# A nanobody interface on the heme-degrading monooxygenase HmoA

The target was HmoA from Propionivibrio, possibly a single domain of the protein: MFKVILKRTVPAGKEKELLALVTQLRIGASGQEGYISGETLHNSAKPEEYVVISIWDSEKSWLDWLASEARIAVQTQIDELLGTPTICESYVYPHMTHTV

The starting binder was a 126-residue nanobody: QVQLVESGGGLVQPGGSLRLSCAASGSTLSGLPRGWYRQAPGKQRELVAHINGGGITNYADSVKGRFTISRDNAKNTVYLQMNSLKPEDTAVYYCNEALQWSSPGGDLSEGLYRSWGQGTQVTVSS

The two are predicted to dock like this:
Amino acid sequence: MFKVILKRTVPAGKEKELLALVTQLRIGASGQEGYISGETLHNSAKPEEYVVISIWDSEKSWLDWLASEARIAVQTQIDELLGTPTICESYVYPHMTHTV
Amino acid sequence: QVQLVESGGGLVQPGGSLRLSCAASGSTLSGLPRGWYRQAPGKQRELVAHINGGGITNYADSVKGRFTISRDNAKNTVYLQMNSLKPEDTAVYYCNEALQWSSPGGDLSEGLYRSWGQGTQVTVSS
């Protein structure tokens, strides 16, 4: 099980367009081998700070999605919309076979 | 598979300028982030600059205001303009292509780097 946290800062007035693009990513990811689930949240005290929590069966499944042209095209639009990078952090459950 | 080739390194005096080029060939994904890393003898490889498919840039603090990264998607080439060079800029400079943007701190897991160039030497000495 491989969990990814995607962090974005969303300027005021861009929320609807961002959420539409994130929905396109979710639809694309849901058709990908190894996709488990995803959710979109924003910080309750800092609503400009968005996170997507994405769960995959493996790092390989996540990397295959990252390399897909469909994902790259939508992420490029998100980058242009926001003017700042999406920060990605990946996690595994604390299990000794996955230490590094 | 993508192949990256750096060029434009050399010997330059302090205060001088160089322009590095990173040409990509083979199967490339034009929207992917590309960056420049450098490694001095006995040191870890460190991030210098990143540019994503949308043209958004990020720089190491040590090079801000002196280095400029740019991208020509039609030529599949990324450039690093290095001005006001200092002896501490001496290193082998590598370009790469990654599946996602580098976080602050410059590290990605090994699987996120799609490819690396073989490097070009930059030497700044009087």
């Amino acid at each position: 099980m491989f969990k990814v946290i995607l962090k974005r800062t969303v300027p005021a007035g861009k929320e609807k367009e961002l959420l539409a693009l994130v929905t396109q990513l979710r639809i694309g990811a849901s058709g990908q081998e190894g996709y488990i689930s995803g959710e979109t949240l924003h910080n309750s005290a800092k609503p400009e700070e968005y996170v997507v929590i994405s769960i995959w069966d493996s790092e390989k499944s996540w990397l295959d999605w990252l390399a897909s042209e469909a994902r790259i095209a939508v992420q490029t639009q998100i980058d242009e919309l926001l003017g700042t990078p999406t920060i990605c952090e990946s996690y595994v459950y604390p299990h000794m076979t996955h230490t590094v | 598979q993508v192949q990256l080739v750096e060029s434009g390194g050399g010997l330059v005096q302090p205060g001088g300028s160089l322009r590095l080029s990173c040409a990509a060939s083979g199967s490339t994904l034009s929207g992917l982030p590309r960056g420049w890393y450098r490694q001095a003898p006995g040191k870890q490889r460190e991030l210098v600059a990143h540019i994503n498919g949308g043209g958004i840039t990020n720089y190491a603090d040590s090079v801000k205001g002196r280095f400029t990264i740019s991208r020509d998607n039609a030529k599949n080439t990324v450039y690093l303009q290095m001005n006001s060079l200092k002896p501490e800029d001496t290193a082998v400079y590598y370009c790469n292509e990654a599946l996602q943007w580098s976080s602050p701190g410059g590290d990605l897991s090994e699987g996120l780097y799609r490819s690396w160039g073989q490097g070009t030497q930059v030497t700044v000495s009087s």

The starting design lay across a helical stretch of the target that included Leu63, Leu66, Ala67, Arg71, Ile72 and Asp79, the following loop from Gly83 to Thr86, and the strand bearing Ile87 and Cys88. All three of the nanobody's complementarity-determining regions (CDRs) took part. Residues are numbered sequentially along each chain, not by an antibody scheme.

All structures and effects described here came from computation, and none was measured experimentally. Each variant was built on and compared with the template, meaning the best design up to that point. Changed residues always belong to the binder.

## The CDR loops along the target's helices

The first variant was Leu29→Glu/Trp101→Glu/Gly111→Asn. In the starting design, Leu29 of CDR1 rested against the target's Ala67 and Ile72, while in CDR3 Trp101 lay on target Pro85 and Gly111 grazed target Leu63. The combination was expected to hurt greatly, and no reliable binding arrangement emerged. Placing carboxylates against nonpolar surfaces was a plausible cause, since charged groups give up water at a high cost.

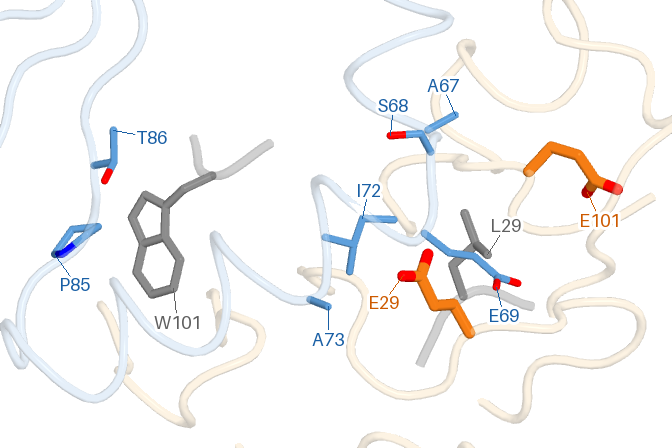
Leu29→Glu and Trp101→Glu, overlaid on the template's pose near target Ala67, Ile72 and Pro85, with old side chains gray, new ones orange and target residues blue. The close-ups each come from a single predicted structure, whose polar contacts are dashed; some don't hold up in repeat predictions, and the text doesn't count them.

Leu99→Phe/Gln100→Ser altered adjacent CDR3 residues. Leu99 had nestled among the target's Leu63, Leu66 and Ala67, with a backbone hydrogen bond to its Arg71, and Gln100 had touched its Cys88. This pair was expected to hurt, and the binder's placement became uncertain. The rigid ring may have fitted poorly, or serine may have been too short to replace glutamine.

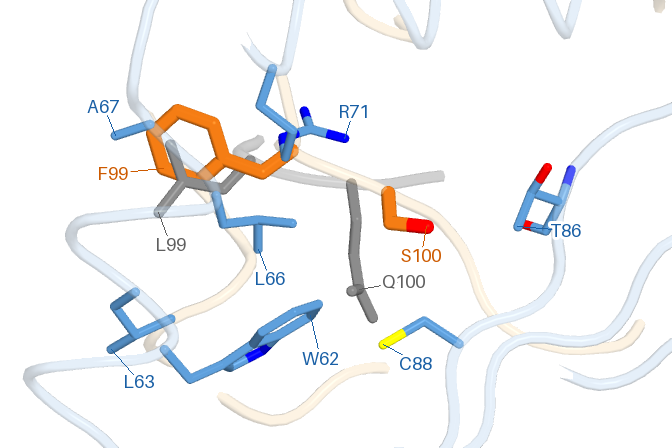
Leu99→Phe and Gln100→Ser beside target Leu63, Leu66, Ala67, Arg71 and Cys88.

Leu32→Gly/Asn52→Gly/Leu112→Ala shortened a side chain in each CDR. Leu32 had contacted target Ile72, Asn52 had hydrogen-bonded to target Asp79, and Leu112 had brushed target Leu63 and Leu66. The changes were expected to hurt and yielded no dependable model of the complex. Together they probably removed too much contact surface, and the glycines may have loosened the loops.

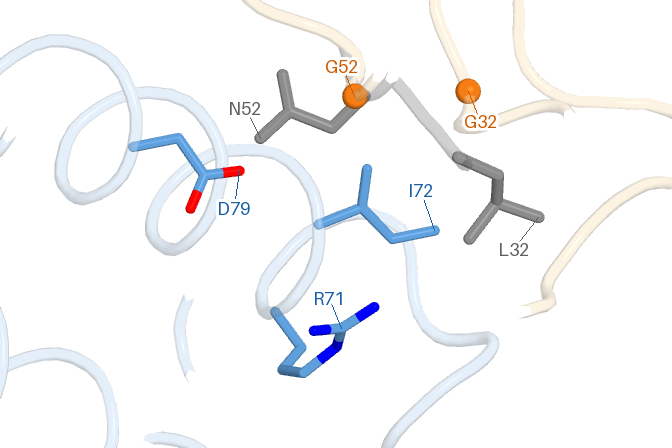
Leu32→Gly and Asn52→Gly, overlaid on the template's pose near target Arg71, Ile72 and Asp79.

In Leu99→Gln/Leu112→Asn, amides replaced both CDR3 leucines facing the target's Leu63 and Leu66, one in close contact and the other peripheral. The variant was expected to hurt severely. Its contacts could not be assigned, but a patch of leucines offers amides few hydrogen-bonding partners, which would account for the loss.

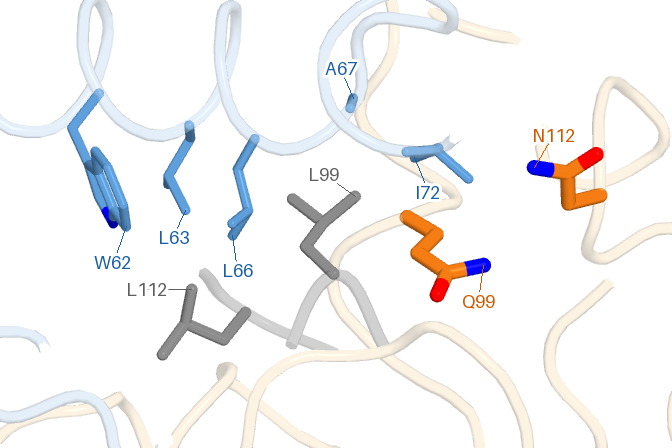
Leu99→Gln and Leu112→Asn facing target Leu63, Leu66 and Ala67.

Leu32→Asp/Gly111→Phe/Leu112→Glu changed the leucine on target Ile72 and the residues that skimmed target Leu63 and Leu66. This set too was expected to hurt badly, leaving the orientation unresolved. Acidic groups again faced hydrocarbon, although the replacement of a flexible glycine by a bulky ring could also have contributed.

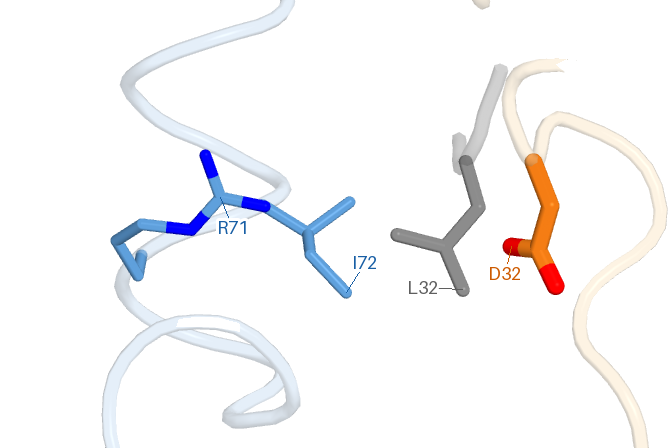
Leu32→Asp, overlaid on the template's pose near target Arg71 and Ile72.

Next came Leu29→Trp/Ile56→Ser/Gly111→Phe. Leu29 had met the target's Ala67 and Ile72, Ile56 of CDR2 had covered its Gly83 and Thr84, and Gly111 had just reached its Leu63. The result was expected to hurt considerably, with no trustworthy structure. Crowding by either ring and loss of the isoleucine's packing were both possible explanations.

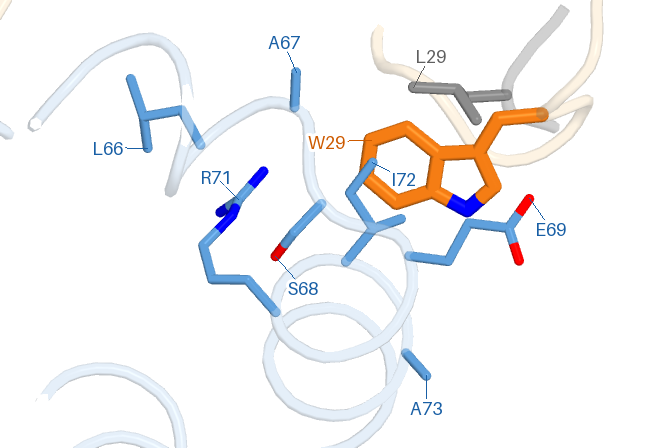
Leu29→Trp, overlaid on the template's pose near target Ala67, Glu69 and Ile72.

Leu32→Asp/Gly53→Ala combined a change at the contact with target Ile72 and a small addition in CDR2, where Gly53 had lightly touched target Thr76. It was expected to hurt greatly, and the nanobody found no settled position. Aspartate against isoleucine was the likelier fault, though even a methyl group can strain a turn built around glycine.

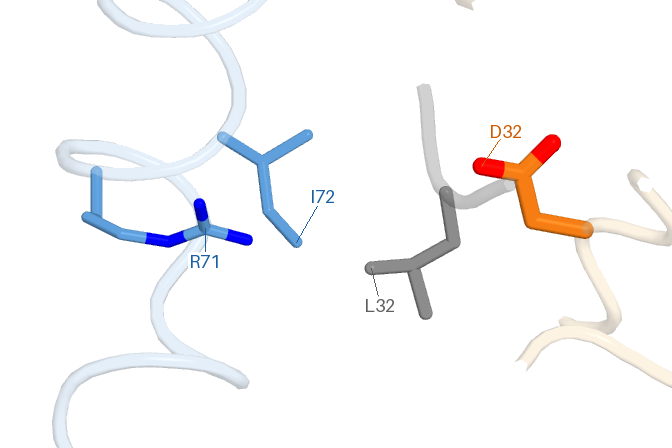
Leu32→Asp in the variant with Gly53→Ala, overlaid on the template's pose beside target Arg71 and Ile72.

## The Pro85 loop and the adjoining strand

Asn52→Phe/Ser103→Gly/Leu112→Ile replaced the hydrogen-bonding partner of target Asp79 and two marginal contacts, Ser103 near target Ile87 and Leu112 near target Leu63 and Leu66. These changes were expected to help, and the variant became the template.

The binder shifted on the target. Phe52 lay against target Pro85, Ile112 packed properly on target Leu63 and Leu66, and Gly103 grazed target Cys88. Along the strand, the binder's Ser102 gained contact with target Ile87 and a hydrogen bond to the backbone of target Cys88, while its Pro104 paired backbone to backbone with target Ser90. Aromatic rings stack well on proline, and glycine may have let CDR3 approach the strand, but the credit could not be divided among the changes.

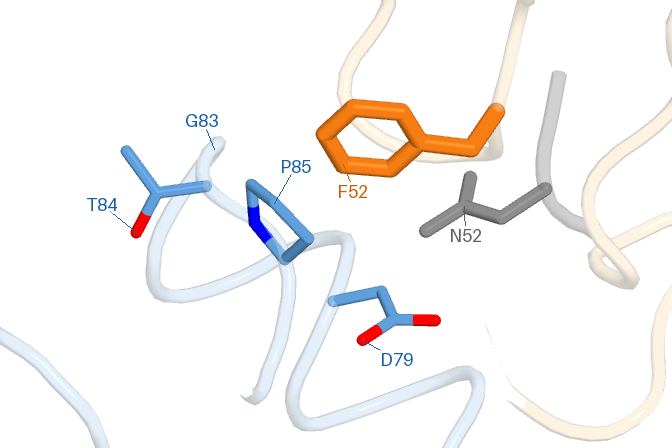
Asn52→Phe beside target Asp79, Gly83, Thr84 and Pro85.

Ser102→Trp/Pro104→Tyr/Leu108→Val altered the new strand contacts of Ser102 and Pro104, together with Leu108, which rested on target Ile87. The variant was expected to hurt and could not be placed with confidence. Large rings may have crowded the strand, and losing proline may have relaxed the shape of the loop.

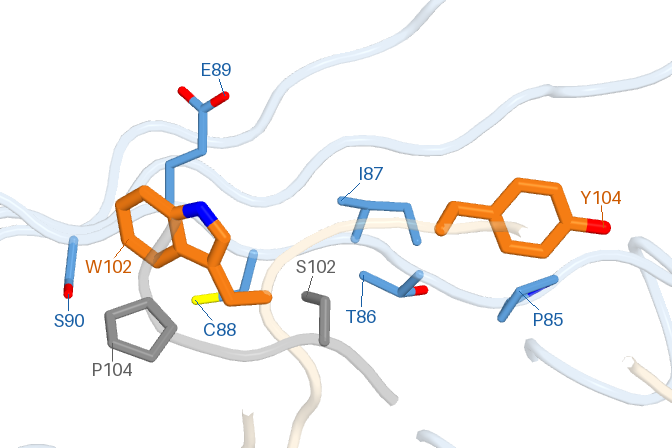
Ser102→Trp and Pro104→Tyr along target Ile87, Cys88, Glu89 and Ser90.

Leu32→Met/Leu99→Val exchanged hydrophobic residues at the contact with target Ile72 and at the contact with target Leu66, Ala67 and Arg71. Although chemically conservative, it was expected to hurt severely, and no clear binding mode remained. Shape apparently mattered at one or both positions, as methionine is unbranched and valine has less reach than leucine.

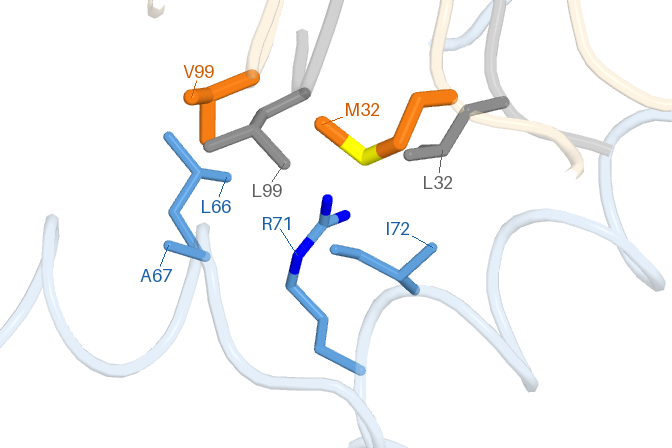
Leu32→Met and Leu99→Val near target Leu66, Ala67, Arg71 and Ile72.

In Gln100→Glu/Ser102→Leu/Leu108→Ile, all the original residues lay along the target's strand: Gln100 on Cys88, Leu108 on Ile87, and Ser102 on Ile87 with a hydrogen bond to the Cys88 backbone. The set was expected to hurt greatly. Without a credible model the cause remained open, though burying a charge at position 100 was one possibility.

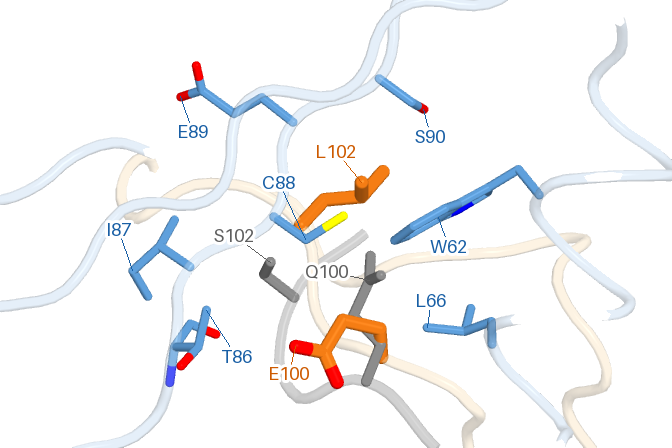
Gln100→Glu and Ser102→Leu near target Trp62, Thr86, Ile87 and Cys88.

## The surface around Ile72 and Thr76

The single change Leu29→Phe enlarged a CDR1 residue that now contacted only target Ile72. It was expected to make little difference, and the template was retained. Phenylalanine touched the same isoleucine, which suggested room for a ring but nothing further to gain from it.

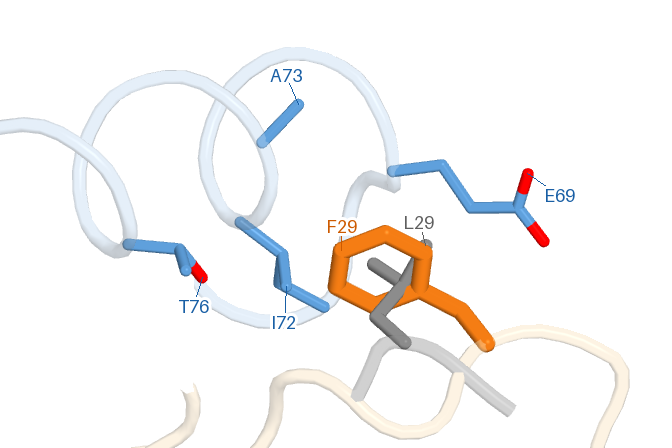
Leu29→Phe near target Glu69, Ile72, Ala73 and Thr76.

Gly31→Thr/Leu99→Pro/Gly106→Lys removed a glycine close to target Thr76, the leucine on target Leu66 and Ala67, and a glycine whose backbone bonded to that of target Cys88. The combination was expected to hurt badly and gave no convincing complex. Each change restricted the backbone, and proline may have disturbed both the packing of position 99 and its hydrogen bond to target Arg71.

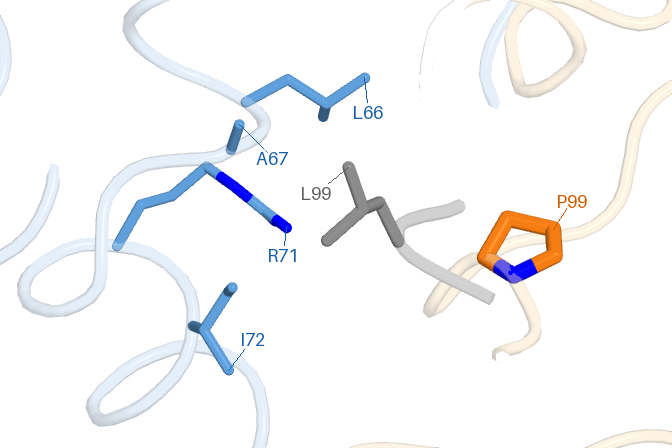
Leu99→Pro beside target Leu66, Ala67 and Arg71.

Gly31→Glu/Arg114→Leu involved residues at the rim, which had only brushed the target's Thr76 and Ile72, respectively. The pair was expected to hurt greatly, and the binder's position became indeterminate. Such faint contacts did not explain the loss. Position 31 may have needed glycine, or the shift toward negative charge may have been unfavorable near the target's Glu69 and Glu80.

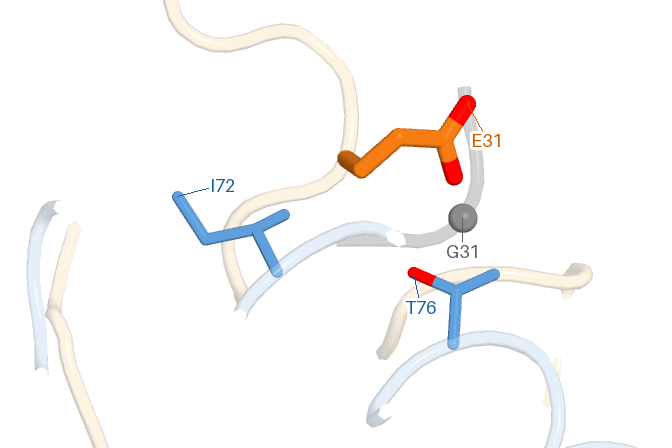
Gly31→Glu near target Ile72 and Thr76.

Leu32→Asn changed only the leucine lying against target Ile72. By itself it was expected to hurt severely, with no reliable arrangement of the chains. Because asparagine is uncharged and close to leucine in size, the result pointed to a need for nonpolar packing here, consistent with the earlier variants at this position.

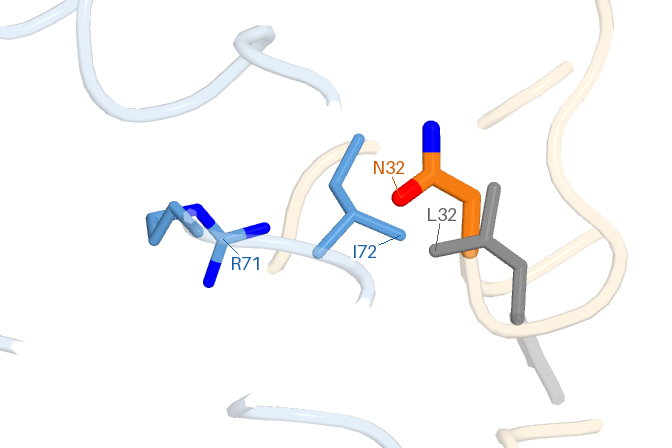
Leu32→Asn beside target Arg71 and Ile72.

## CDR3 and its neighboring loops

Ser102→Trp was then tested alone, replacing the serine that touched target Ile87 and bonded to the backbone of target Cys88. It was expected to hurt, and the contacts could no longer be defined. The indole was probably too bulky beside the strand, and it may have sufficed to impair the earlier variant that contained it.

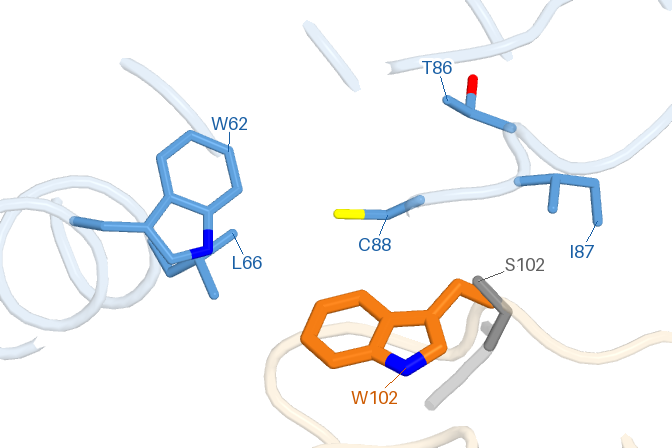
Ser102→Trp near target Thr86, Ile87 and Cys88.

Gly53→Arg/Gly106→Asn replaced one glycine that skimmed target Glu80 and another that paired with the backbone of target Cys88. On balance it was expected to hurt. Arg53 lay on target Thr76 and formed a salt bridge with target Glu80, and the binder's Gln100 gained a hydrogen bond to target Trp62. However, Asn106 made no lasting contact, Ser102 lost its hold on the strand, and Leu29 left target Ile72. An exposed salt bridge seemingly could not compensate for these losses.

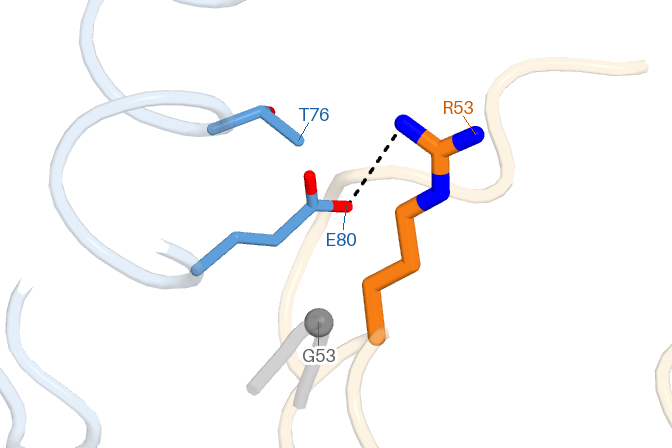
Gly53→Arg beside target Thr76 and Glu80.

Leu29→Gly/Ser102→Leu removed a side chain from target Ile72 and replaced the serine engaged with target Ile87 and Cys88. The pair was expected to help and was carried into the template.

Gly29 had no persistent contact, whereas Leu102 rested on target Cys88. The strand pairing was reorganized: the backbones of the binder's Trp101 and Gly103 bonded to that of target Cys88, and Gln100 bonded to the backbone of target Thr86. The binder's Pro104 and Gly106 lost their backbone bonds, and Leu108 left target Ile87. This new register may have seated CDR3 better. Ser102→Leu had also appeared in a strongly unfavorable variant, so its effect depended on context or had been outweighed there.

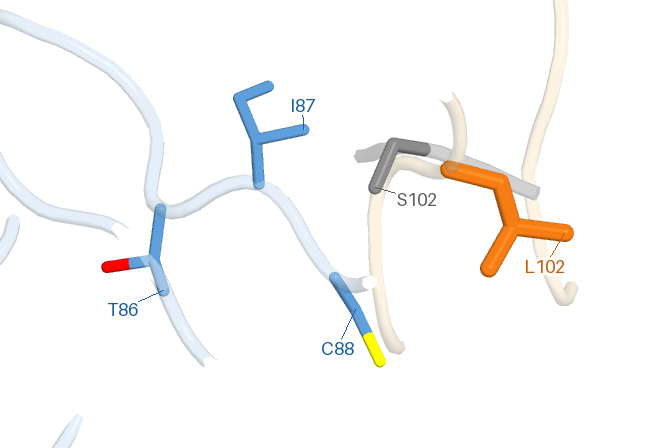
Ser102→Leu beside target Thr86, Ile87 and Cys88.

Ala98→Leu enlarged a CDR3 residue that had no sustained contact with the target. It was expected to help greatly, and it was kept. Leu98 made no such contact either, and the binder's Phe52 lost its packing on target Gly83, so the contacts did not explain the gain. The leucine may have packed within the nanobody and steadied CDR3 next to Leu99.

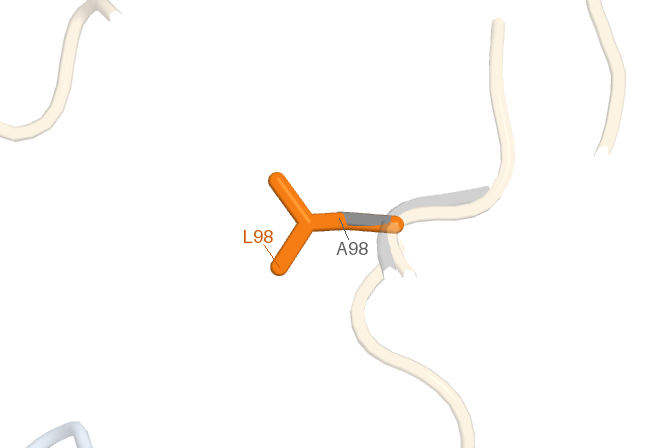
Ala98→Leu, with no target residue near enough to be drawn.

## The resulting interface

The best design combined Leu29→Gly/Asn52→Phe/Ala98→Leu/Ser102→Leu/Ser103→Gly/Leu112→Ile. These changes were expected to help greatly relative to the start, and the interface was modelled with confidence.

Its sequence was: QVQLVESGGGLVQPGGSLRLSCAASGSTGSGLPRGWYRQAPGKQRELVAHIFGGGITNYADSVKGRFTISRDNAKNTVYLQMNSLKPEDTAVYYCNELLQWLGPGGDLSEGIYRSWGQGTQVTVSS

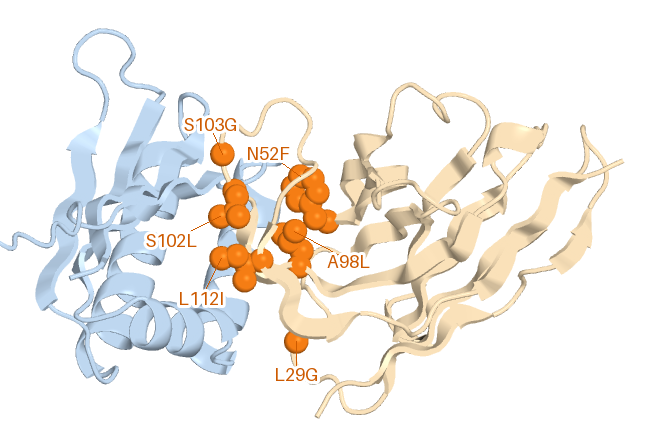
The final complex, with the target pale blue, the binder pale orange and side chains that differ from the start shown as orange spheres.

On the target's helices, the predictions favored closely fitting aliphatic side chains: the binder's Leu32 on Ile72, Leu99 on Leu66 and Ala67 with a backbone bond to Arg71, and Ile112 on Trp62, Leu63 and Leu66. At the rim, the binder's Arg114 formed a salt bridge with target Glu69, while position 29 needed no side chain in the final setting.

On the target's loop, they favored aromatic and other nonpolar residues, with the binder's Phe52, Trp101 and Leu108 around Pro85 and its Ile56 on Gly83. The target's strand was held through backbone bonds from the binder's Trp101 and Gly103 to Cys88, aided by the bond from Gln100 to target Thr86. Behind these contacts, leucine was strongly preferred to alanine at binder position 98.

The clearest changes to avoid were a polar residue at binder position 32 and tryptophan at 102. Replacing Leu99, placing acidic groups against the nonpolar patches, and substituting Gly31, Gly53, Gly106 or Gly111 were also disfavored, though only in combination with other changes. Overall, the predictions favored a binder that fitted branched nonpolar side chains to the helices, covered Pro85 with rings and brought its CDR3 backbone alongside Cys88.